# Reading side-chain changes in a minibinder against a Microbacterium synthase

The surface this binder covers lies mostly near the amino terminus of 2-succinyl-6-hydroxy-2,4-cyclohexadiene-1-carboxylate synthase from Microbacterium. It is built from helices and neighboring loops, and it mixes nonpolar side chains with charged ones.

Target sequence: MPSVPALLARSIPLAAAVSPTLAGDIAYRLFFTTSPRMRVSEADAPTHADARRGRLTVRSHEVVTYEWGTGPHTALLLHGWRGRASQFAPLVRELRSEGFRVIAFDAPAHGSSSGRSTDIRDWIDAAEQLQAEHGPFVVIVGHSFGALAALTAARSTVPVPAVAVIAGAAAPDAFLAQFATDLHLDAATTARLSERFRRRLHMDQSAVTARYDAVKRPLPADTALLVVHDRGDRRMPDHDSLRLHDAHGARSRLVRTEGQGHTRVLSADATLDAVIALTASPHVR

The binder has 66 residues and three helices. Starting sequence: MKVTKKQIQLVLAFAIAVLVSTNDDDDLDDDKVDDVYDKVMEASKSEEKFKEYLKYLTKEFEKKQQ

This is the structural model for those sequences.
Amino acid sequence: MPSVPALLARSIPLAAAVSPTLAGDIAYRLFFTTSPRMRVSEADAPTHADARRGRLTVRSHEVVTYEWGTGPHTALLLHGWRGRASQFAPLVRELRSEGFRVIAFDAPAHGSSSGRSTDIRDWIDAAEQLQAEHGPFVVIVGHSFGALAALTAARSTVPVPAVAVIAGAAAPDAFLAQFATDLHLDAATTARLSERFRRRLHMDQSAVTARYDAVKRPLPADTALLVVHDRGDRRMPDHDSLRLHDAHGARSRLVRTEGQGHTRVLSADATLDAVIALTASPHVR
Amino acid sequence: MKVTKKQIQLVLAFAIAVLVSTNDDDDLDDDKVDDVYDKVMEASKSEEKFKEYLKYLTKEFEKKQQ
């Protein structure tokens, strides 16, 4: 029996022969597919097992939270789409060694959390609840789709002196465009996918831009930004990270790695060193 | 007469599109996609059942298009 993502992906070109509406609807479902869930890797398992586990309720789903350390300064980590909190294990170890308390969670439909569907609003809701429980964060770190959530939260309801975005993008449009490129969607199919995306959020395009586009709506002026992106990232090309960096001027630092790709960048020494350096800046301390 | 592999693939793509179009995002899950796959495979065992299933899908799609 084929996997659900494989069934969806194979169906798009066949549906496109009939209509872009059919193809776009399947593409929309695939875009929001969270299965199969990522497993904890052997390398990450010891750090993952050391976490103190907690729970939140987000919409009606049980969200599993992870906490490390007991220091006075708290870092929040946001994983990407089809990822999980355990991917941050190398960064967790670095932050713990610097005396930070570190908090992460598995979004609904990811990792150990319940639910069968999710979207960016759930990341932001979880971050808000964790802020209410644990007090303000000194840094939010987001990977990939989690970077978009980090930028959005920091621009609105989760104020923080520093944000680090790793292998991310400034707006949802970059994720939609890369998905369309990866699946070789034609323009009509892509337009339908984008329409369905906006409909899910109950927003027109101007509302999506106002809420989620960190180039058009930058971080607050006193929030420091670190942008980390691997030059060879084929899952999310670095163009949007460069736009994000440029939009934030002198308060942004850009770190570009090579040979790491979309996921291994999380464990790269340059990434780890840059995040630690961000936490030592005058804005954070 | 036998339902061809190409016909199965096309009807499966259509059935998935109908499923996505007729379900709330929170109600749609992998089990429902698997159920659709199984229904298409079962219907494909006979041309008559396959035509009946395609008619059903068309009616469901047309309801959504109102």
């Amino acid at each position: 029996m084929p996997s659900v993502p494989a069934l969806l992906a194979r169906s798009i070109p066949l549906a496109a022969a009939v209509s872009p509406t059919l193809a776009g609807d399947i593409a929309y479902r695939l875009f929001f597919t969270t299965s199969p869930r990522m497993r904890v890797s052997e390398a990450d398992a010891p750090t993952h097992a050391d976490a103190r586990r907690g729970r939140l309720t987000v919409r009606s789903h049980e969200v599993v939270t992870y906490e490390w350390g007991t220091g006075p300064h708290t870092a929040l980590l946001l994983h990407g789409w089809r990822g999980r909190a355990s991917q941050f294990a190398p960064l967790v170890r670095e932050l713990r060694s610097e005396g930070f308390r570190v908090i992460a969670f598995d979004a609904p439909a990811h990792g150990s959390s319940s639910g069968r569907s999710t979207d960016i609003r759930d990341w932001i809701d979880a971050a808000e609840q964790l802020q209410a429980e644990h007090g303000p964060f000194v840094v939010i770190v987001g990977h990939s789709f989690g970077a978009l959530a980090a930028l959005t939260a920091a621009r609105s309801t989760v104020p923080v002196p520093a944000v680090a975005v790793i292998a991310g993008a400034a707006a949802p449009d970059a994720f939609l465009a890369q998905f369309a490129t990866d699946l070789h969607l034609d323009a009509a199919t892509t337009a339908r996918l984008s329409e369905r995306f906006r409909r899910r959020l109950h927003m027109d395009q101007s509302a999506v831009t106002a809420r989620y586009d960190a180039v058009k709506r930058p971080l607050p002026a006193d929030t420091a930004l670190l942008v980390v992106h691997d030059r060879g990232d084929r899952r999310m090309p670095d163009h949007d990270s460069l736009r994000l960096h440029d939009a934030h001027g002198a308060r942004s630092r850009l770190v570009r790695t090579e040979g790491q790709g979309h996921t291994r960048v999380l464990s790269a020494d340059a990434t780890l060193d840059a995040v630690i350096a961000l936490t030592a800046s005058p804005h954070v301390r | 007469m036998k339902v061809t592999k190409k016909q199965i693939q096309l009807v499966l793509a259509f059935a998935i599109a109908v499923l996505v179009s007729t379900n709330d995002d929170d109600d749609l899950d992998d089990d429902k996609v698997d159920d659709v796959y199984d229904k298409v495979m079962e219907a494909s065992k006979s041309e008559e059942k396959f035509k009946e299933y395609l008619k059903y899908l068309t009616k469901e799609f047309e309801k959504k298009q109102q």

All structures here are modeled, so every effect on binding is a prediction rather than a measurement. Each design is made from the baseline, the best sequence so far, and compared with it.

## The binder's first helix and loop

Design 1 makes one change in the binder's first helix, p.Val20Gln. The predicted outcome for binding is a decline. A compact nonpolar side chain becomes a longer, polar amide. Neither this variant nor the starting binder can be placed reliably on the target, so contacts cannot explain the result.

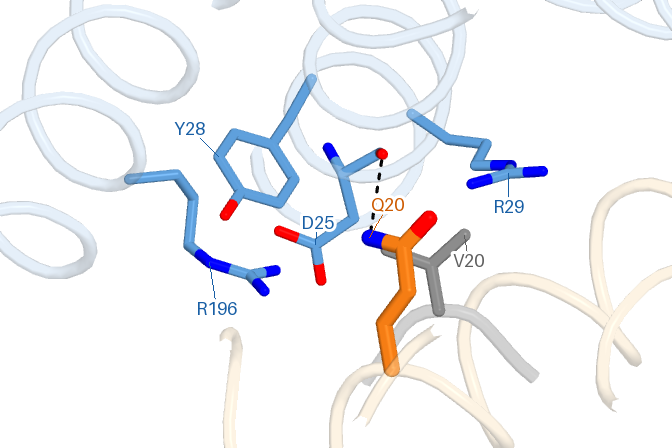
The p.Val20Gln change near target Asp25, Tyr28, Arg29 and Arg196, with the old side chain gray, the new one orange and target residues blue, as in every close-up. Each close-up shows one of several predicted models, with close polar atoms joined by dashes; some don't hold up in repeat predictions, and the text doesn't count them.

In design 2, the computed effect of p.Asp26Tyr on binding is neutral. This loop position trades a negative charge for an aromatic ring. The binding geometry remains uncertain, and the baseline keeps its aspartate.

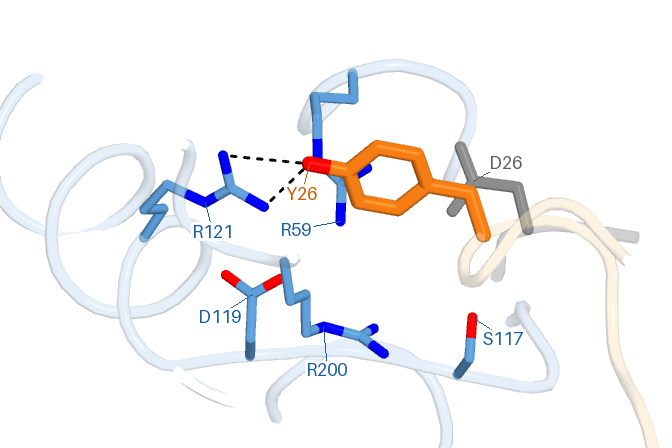
The p.Asp26Tyr change with target Arg59, Ser117, Asp119, Arg121 and Arg200.

Design 3, the p.Ala13Asn + p.Ala17Trp variant, is predicted to bind less tightly than the baseline. Two small, helix-favoring residues in the first helix give way to an amide and a bulky indole. Crowding or a less stable helix could be responsible, but there is no dependable pose, and neither change is tested alone.

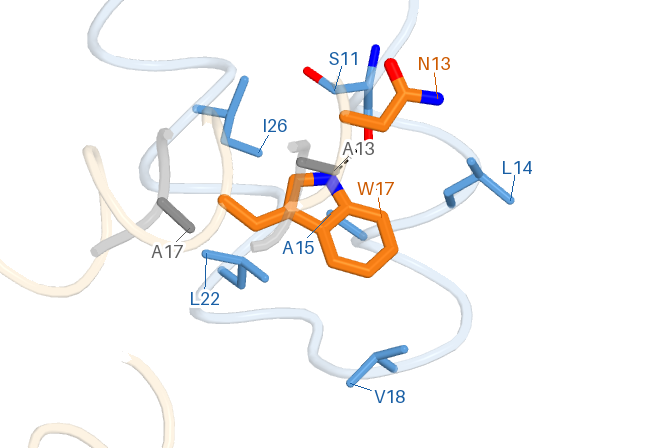
The p.Ala13Asn + p.Ala17Trp changes with target Ser11, Leu14, Ala15, Val18, Leu22 and Ile26.

Design 4 combines p.Ser21Gln + p.Phe61Asp, in the first and third helices, and modeled binding declines. Replacing an aromatic ring with a carboxylate may cost nonpolar packing, though no reliable contacts confirm this and the glutamine may also contribute.

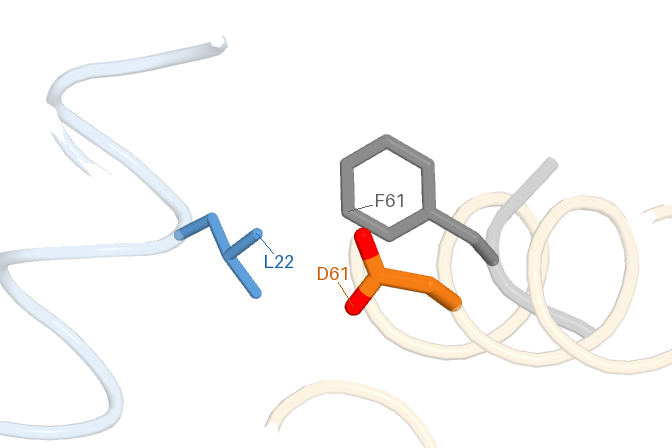
The p.Phe61Asp change with target Leu22.

The expected effect of p.Asp26Glu, design 5, is neutral. The loop keeps its charge on a side chain one carbon longer, and the binder still has no settled position. Neither extra reach nor the earlier ring appears to help in this background.

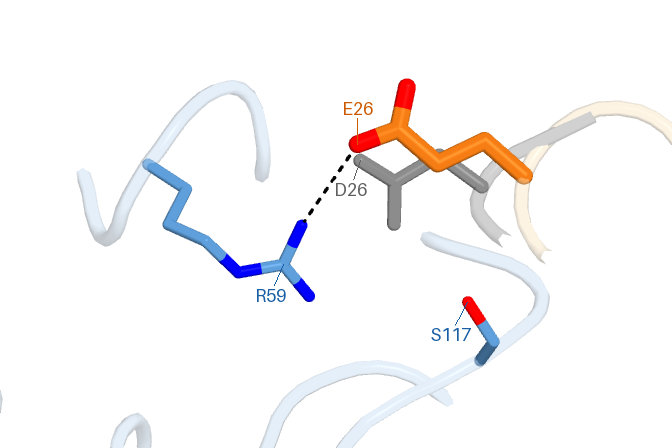
The p.Asp26Glu change with target Arg59 and Ser117.

Design 6, carrying p.Val20Glu, is predicted to hold the target less tightly than the baseline. Again there are no trustworthy contacts. Since glutamine and glutamate both do worse than valine, binder position 20 may prefer a compact nonpolar group.

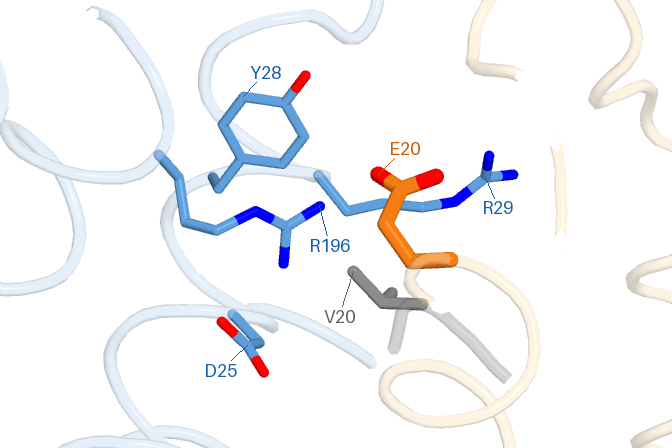
The p.Val20Glu change with target Asp25, Tyr28, Arg29 and Arg196.

## The second helix and the loop leading into it

Design 7 introduces p.Val33Met in the second helix, and predicted binding is essentially unchanged. Methionine is longer and more flexible than valine but still nonpolar. It seems to be tolerated, although the pose stays unresolved.

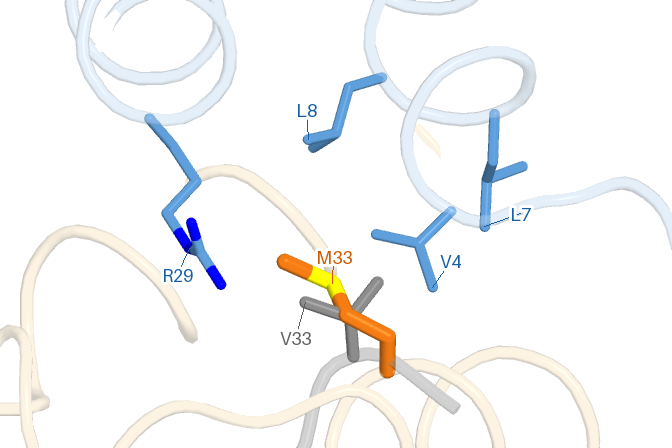
The p.Val33Met change with target Val4, Leu7, Leu8 and Arg29.

In design 8, the modeled effect of p.Asp30Ala + p.Val33Trp is negative. The second helix loses a charge and gains a very large ring one turn away. Either could be costly, and without a credible pose the contacts offer no guidance.

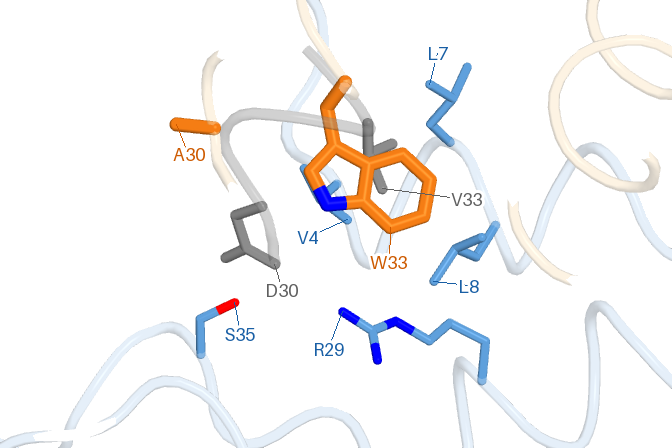
The p.Asp30Ala + p.Val33Trp changes with target Val4, Leu7, Leu8, Arg29 and Ser35.

Design 9, the p.Val33Glu variant, is expected to bind less tightly than the baseline, which is still the starting sequence. Its placement is also uncertain, but the contrast with methionine suggests that binder position 33 accepts extra length more readily than a negative charge.

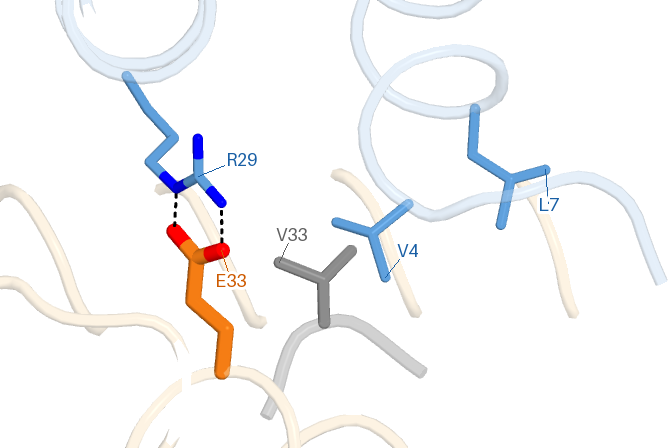
The p.Val33Glu change with target Val4, Leu7 and Arg29.

Design 10 applies p.Asp25Val + p.Val33Ile. The predicted outcome is a large improvement, and the binder now takes a well-defined position. In the loop, binder Val25 rests against target Tyr28 and Arg29, while binder Ile33 meets target Val4, Leu7 and Leu8.

Both pairings make chemical sense: valine can lie against an aromatic ring and the hydrocarbon stem of arginine, and isoleucine suits an aliphatic patch. This design alone cannot divide the credit. Both changes enter the new baseline.

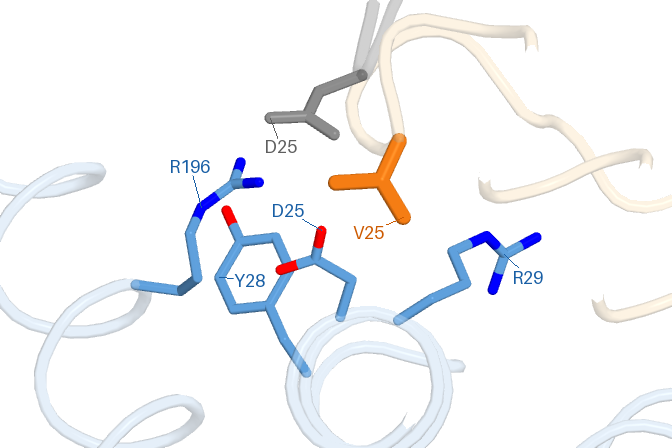
The p.Asp25Val change with target Asp25, Tyr28, Arg29 and Arg196, the old binder superimposed on the new pose.

In design 11, the computed effect of p.Val25Asp is strongly negative. Binder Asp25 still touches target Tyr28, adding a hydrogen bond to it and a salt bridge to target Arg200, but loses valine's contact with target Arg29. The first helix also rearranges its contacts: binder Leu12, Ile16 and Val20 leave target Leu7, Ser11 and Leu22, respectively, while binder Leu10, Phe14 and Ile16 reach target Leu14, Leu22 and Ile26.

Because binder Ile33 stays, this comparison isolates the value of Val25. The new polar bonds may fail to repay the cost of stripping water from a carboxylate and shifting the packing. Valine is retained.

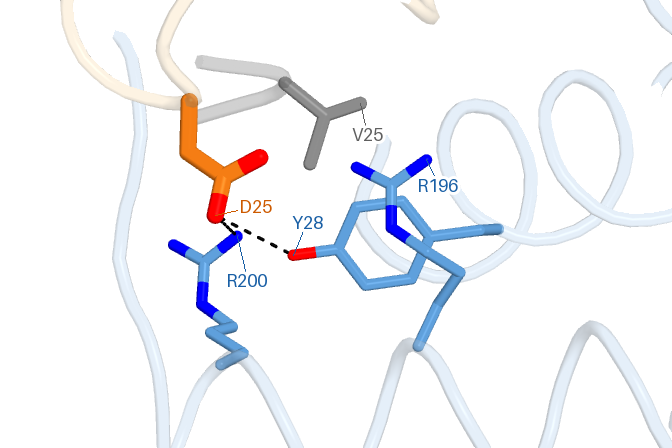
The p.Val25Asp change with target Tyr28, Arg196 and Arg200, the old binder superimposed on the new pose.

Design 12, the p.Asp30Phe variant, is predicted to bind far less tightly than the baseline. Binder Asp30 touches target Val4, forms a salt bridge with target Arg29 and hydrogen-bonds to target Ser35. Phenylalanine lies against target Val4, Pro5, Leu8, Arg29 and Thr33 but makes neither polar bond. Among other shifts, the salt bridge from binder Asp31 to target Arg116 disappears. Broader packing apparently cannot replace this polar network, and the aspartate stays.

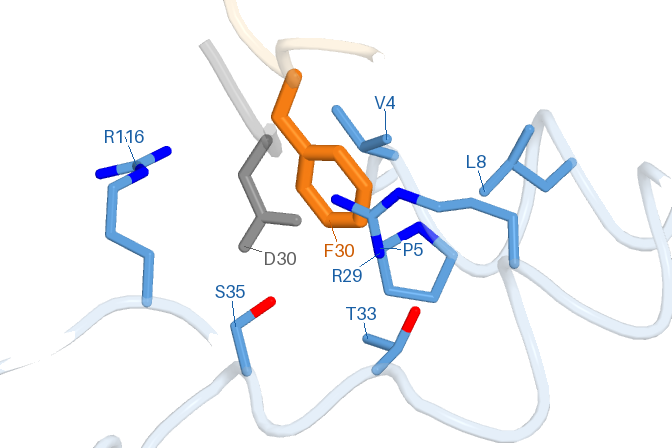
The p.Asp30Phe change with target Val4, Pro5, Leu8, Arg29, Thr33, Ser35 and Arg116.

Design 13 makes the change p.Asp34Leu, and predicted binding improves. The old aspartate touches target Met1 without forming a salt bridge or hydrogen bond to the target. Leucine instead contacts target Val4, plausibly extending the nonpolar patch beside binder Ile33. Aspartates one helical turn apart can thus play very different roles. Leu34 joins the baseline.

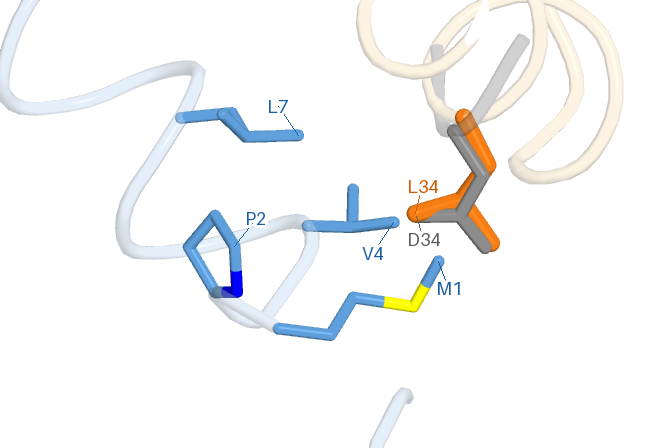
The p.Asp34Leu change with target Met1, Pro2, Val4 and Leu7.

In design 14, the modeled effect of p.Val25Asp + p.Glu62Lys is negative. Binder Asp25 hydrogen-bonds to target Tyr28 and pairs with target Arg196 and Arg200, but again gives up target Arg29. As the first helix's contacts shift, binder Ile16 loses target Ser11, and binder Val20 trades target Leu22 and Ile26 for Arg29.

Binder position 62, in the third helix, has no lasting target contact with either side chain. Design 11 makes the loop change the likelier cause, though the lysine is not tested alone. Neither is kept.

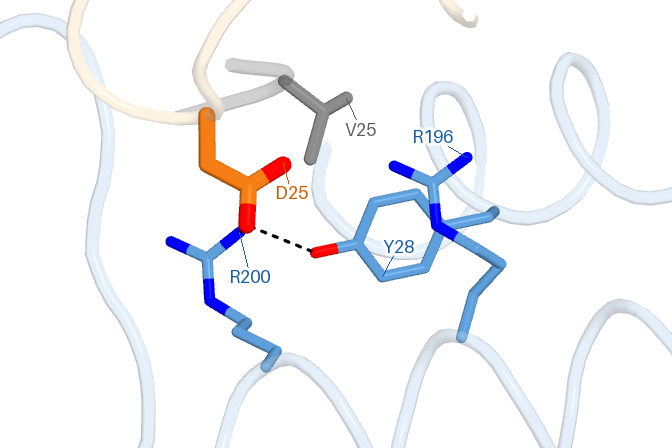
The p.Val25Asp change in design 14 with target Tyr28, Arg196 and Arg200, the old binder overlaid on the new pose.

## Where the binder's helices meet the target's helices

Design 15, the p.Ile16Val + p.Ile33Val variant, is expected to bind about as tightly as the baseline. Each side chain loses one carbon. Binder Val16 keeps the contact with target Ser11 and adds target Leu8, whereas binder Val33 keeps target Val4 and Leu7 but loses Leu8 and Arg29. The effects may cancel, or both may be small. The baseline retains its isoleucines.

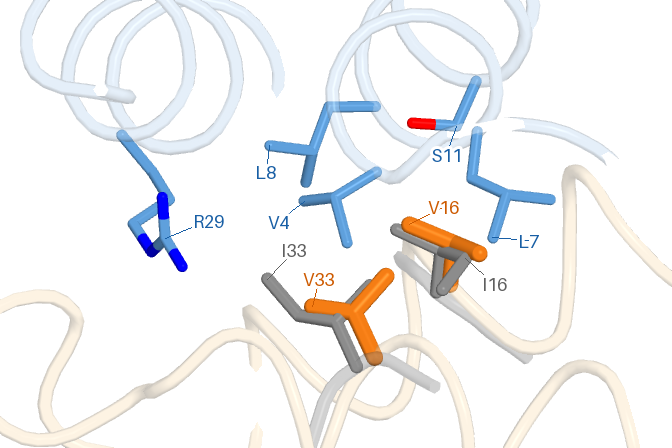
The p.Ile16Val + p.Ile33Val changes with target Val4, Leu7, Leu8, Ser11 and Arg29.

Design 16 introduces p.Ala17Tyr, and the predicted outcome is a steep decline. Binder Ala17 sits against target Leu22, and tyrosine additionally reaches target Ala15 and Val18. The added contacts do not explain the loss by themselves, but the ring may be too large for closely packed helices. Alanine stays.

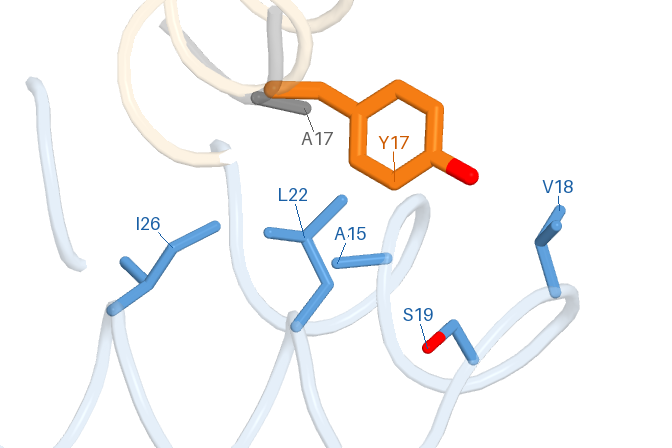
The p.Ala17Tyr change with target Ala15, Val18, Ser19, Leu22 and Ile26.

## The interface as a whole

The best overall is design 13, which carries p.Asp25Val + p.Val33Ile + p.Asp34Leu. It is predicted to bind far better than the start, with a confidently modeled interface.

Final sequence: MKVTKKQIQLVLAFAIAVLVSTNDVDDLDDDKILDVYDKVMEASKSEEKFKEYLKYLTKEFEKKQQ

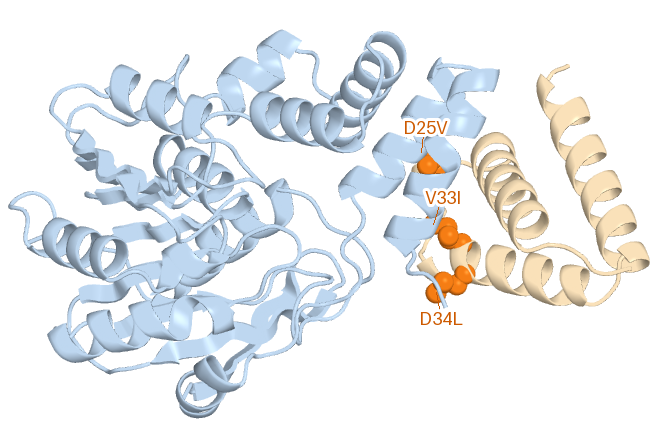
The whole final complex, with the target pale blue, the binder pale orange and side chains that differ from the start as orange spheres.

The predictions favor medium-sized nonpolar side chains at binder positions 25, 33 and 34: valine against target Tyr28 and Arg29, isoleucine or perhaps valine at the patch formed by target Val4, Leu7 and Leu8, and leucine against target Val4. Along the first helix, they favor a small Ala17 and a nonpolar Val20 beside target Leu22. Binder Leu12, Ala13, Ile16, Tyr37 and Phe61 complete the modeled packing, though none is tested alone.

Acidic side chains carry the polar part of the interface. Binder Asp30, linked to target Arg29 and Ser35, has the most direct support. In the final model, binder Asp26 also pairs with target Arg196 and Arg200, and binder Asp29 and Asp31 with target Arg116.

The predictions argue against a large ring at binder position 17 or 30, glutamine or glutamate at 20, and a negative charge at 25 or 33. They also caution against choosing a residue for a new salt bridge or broader contact without checking what it displaces.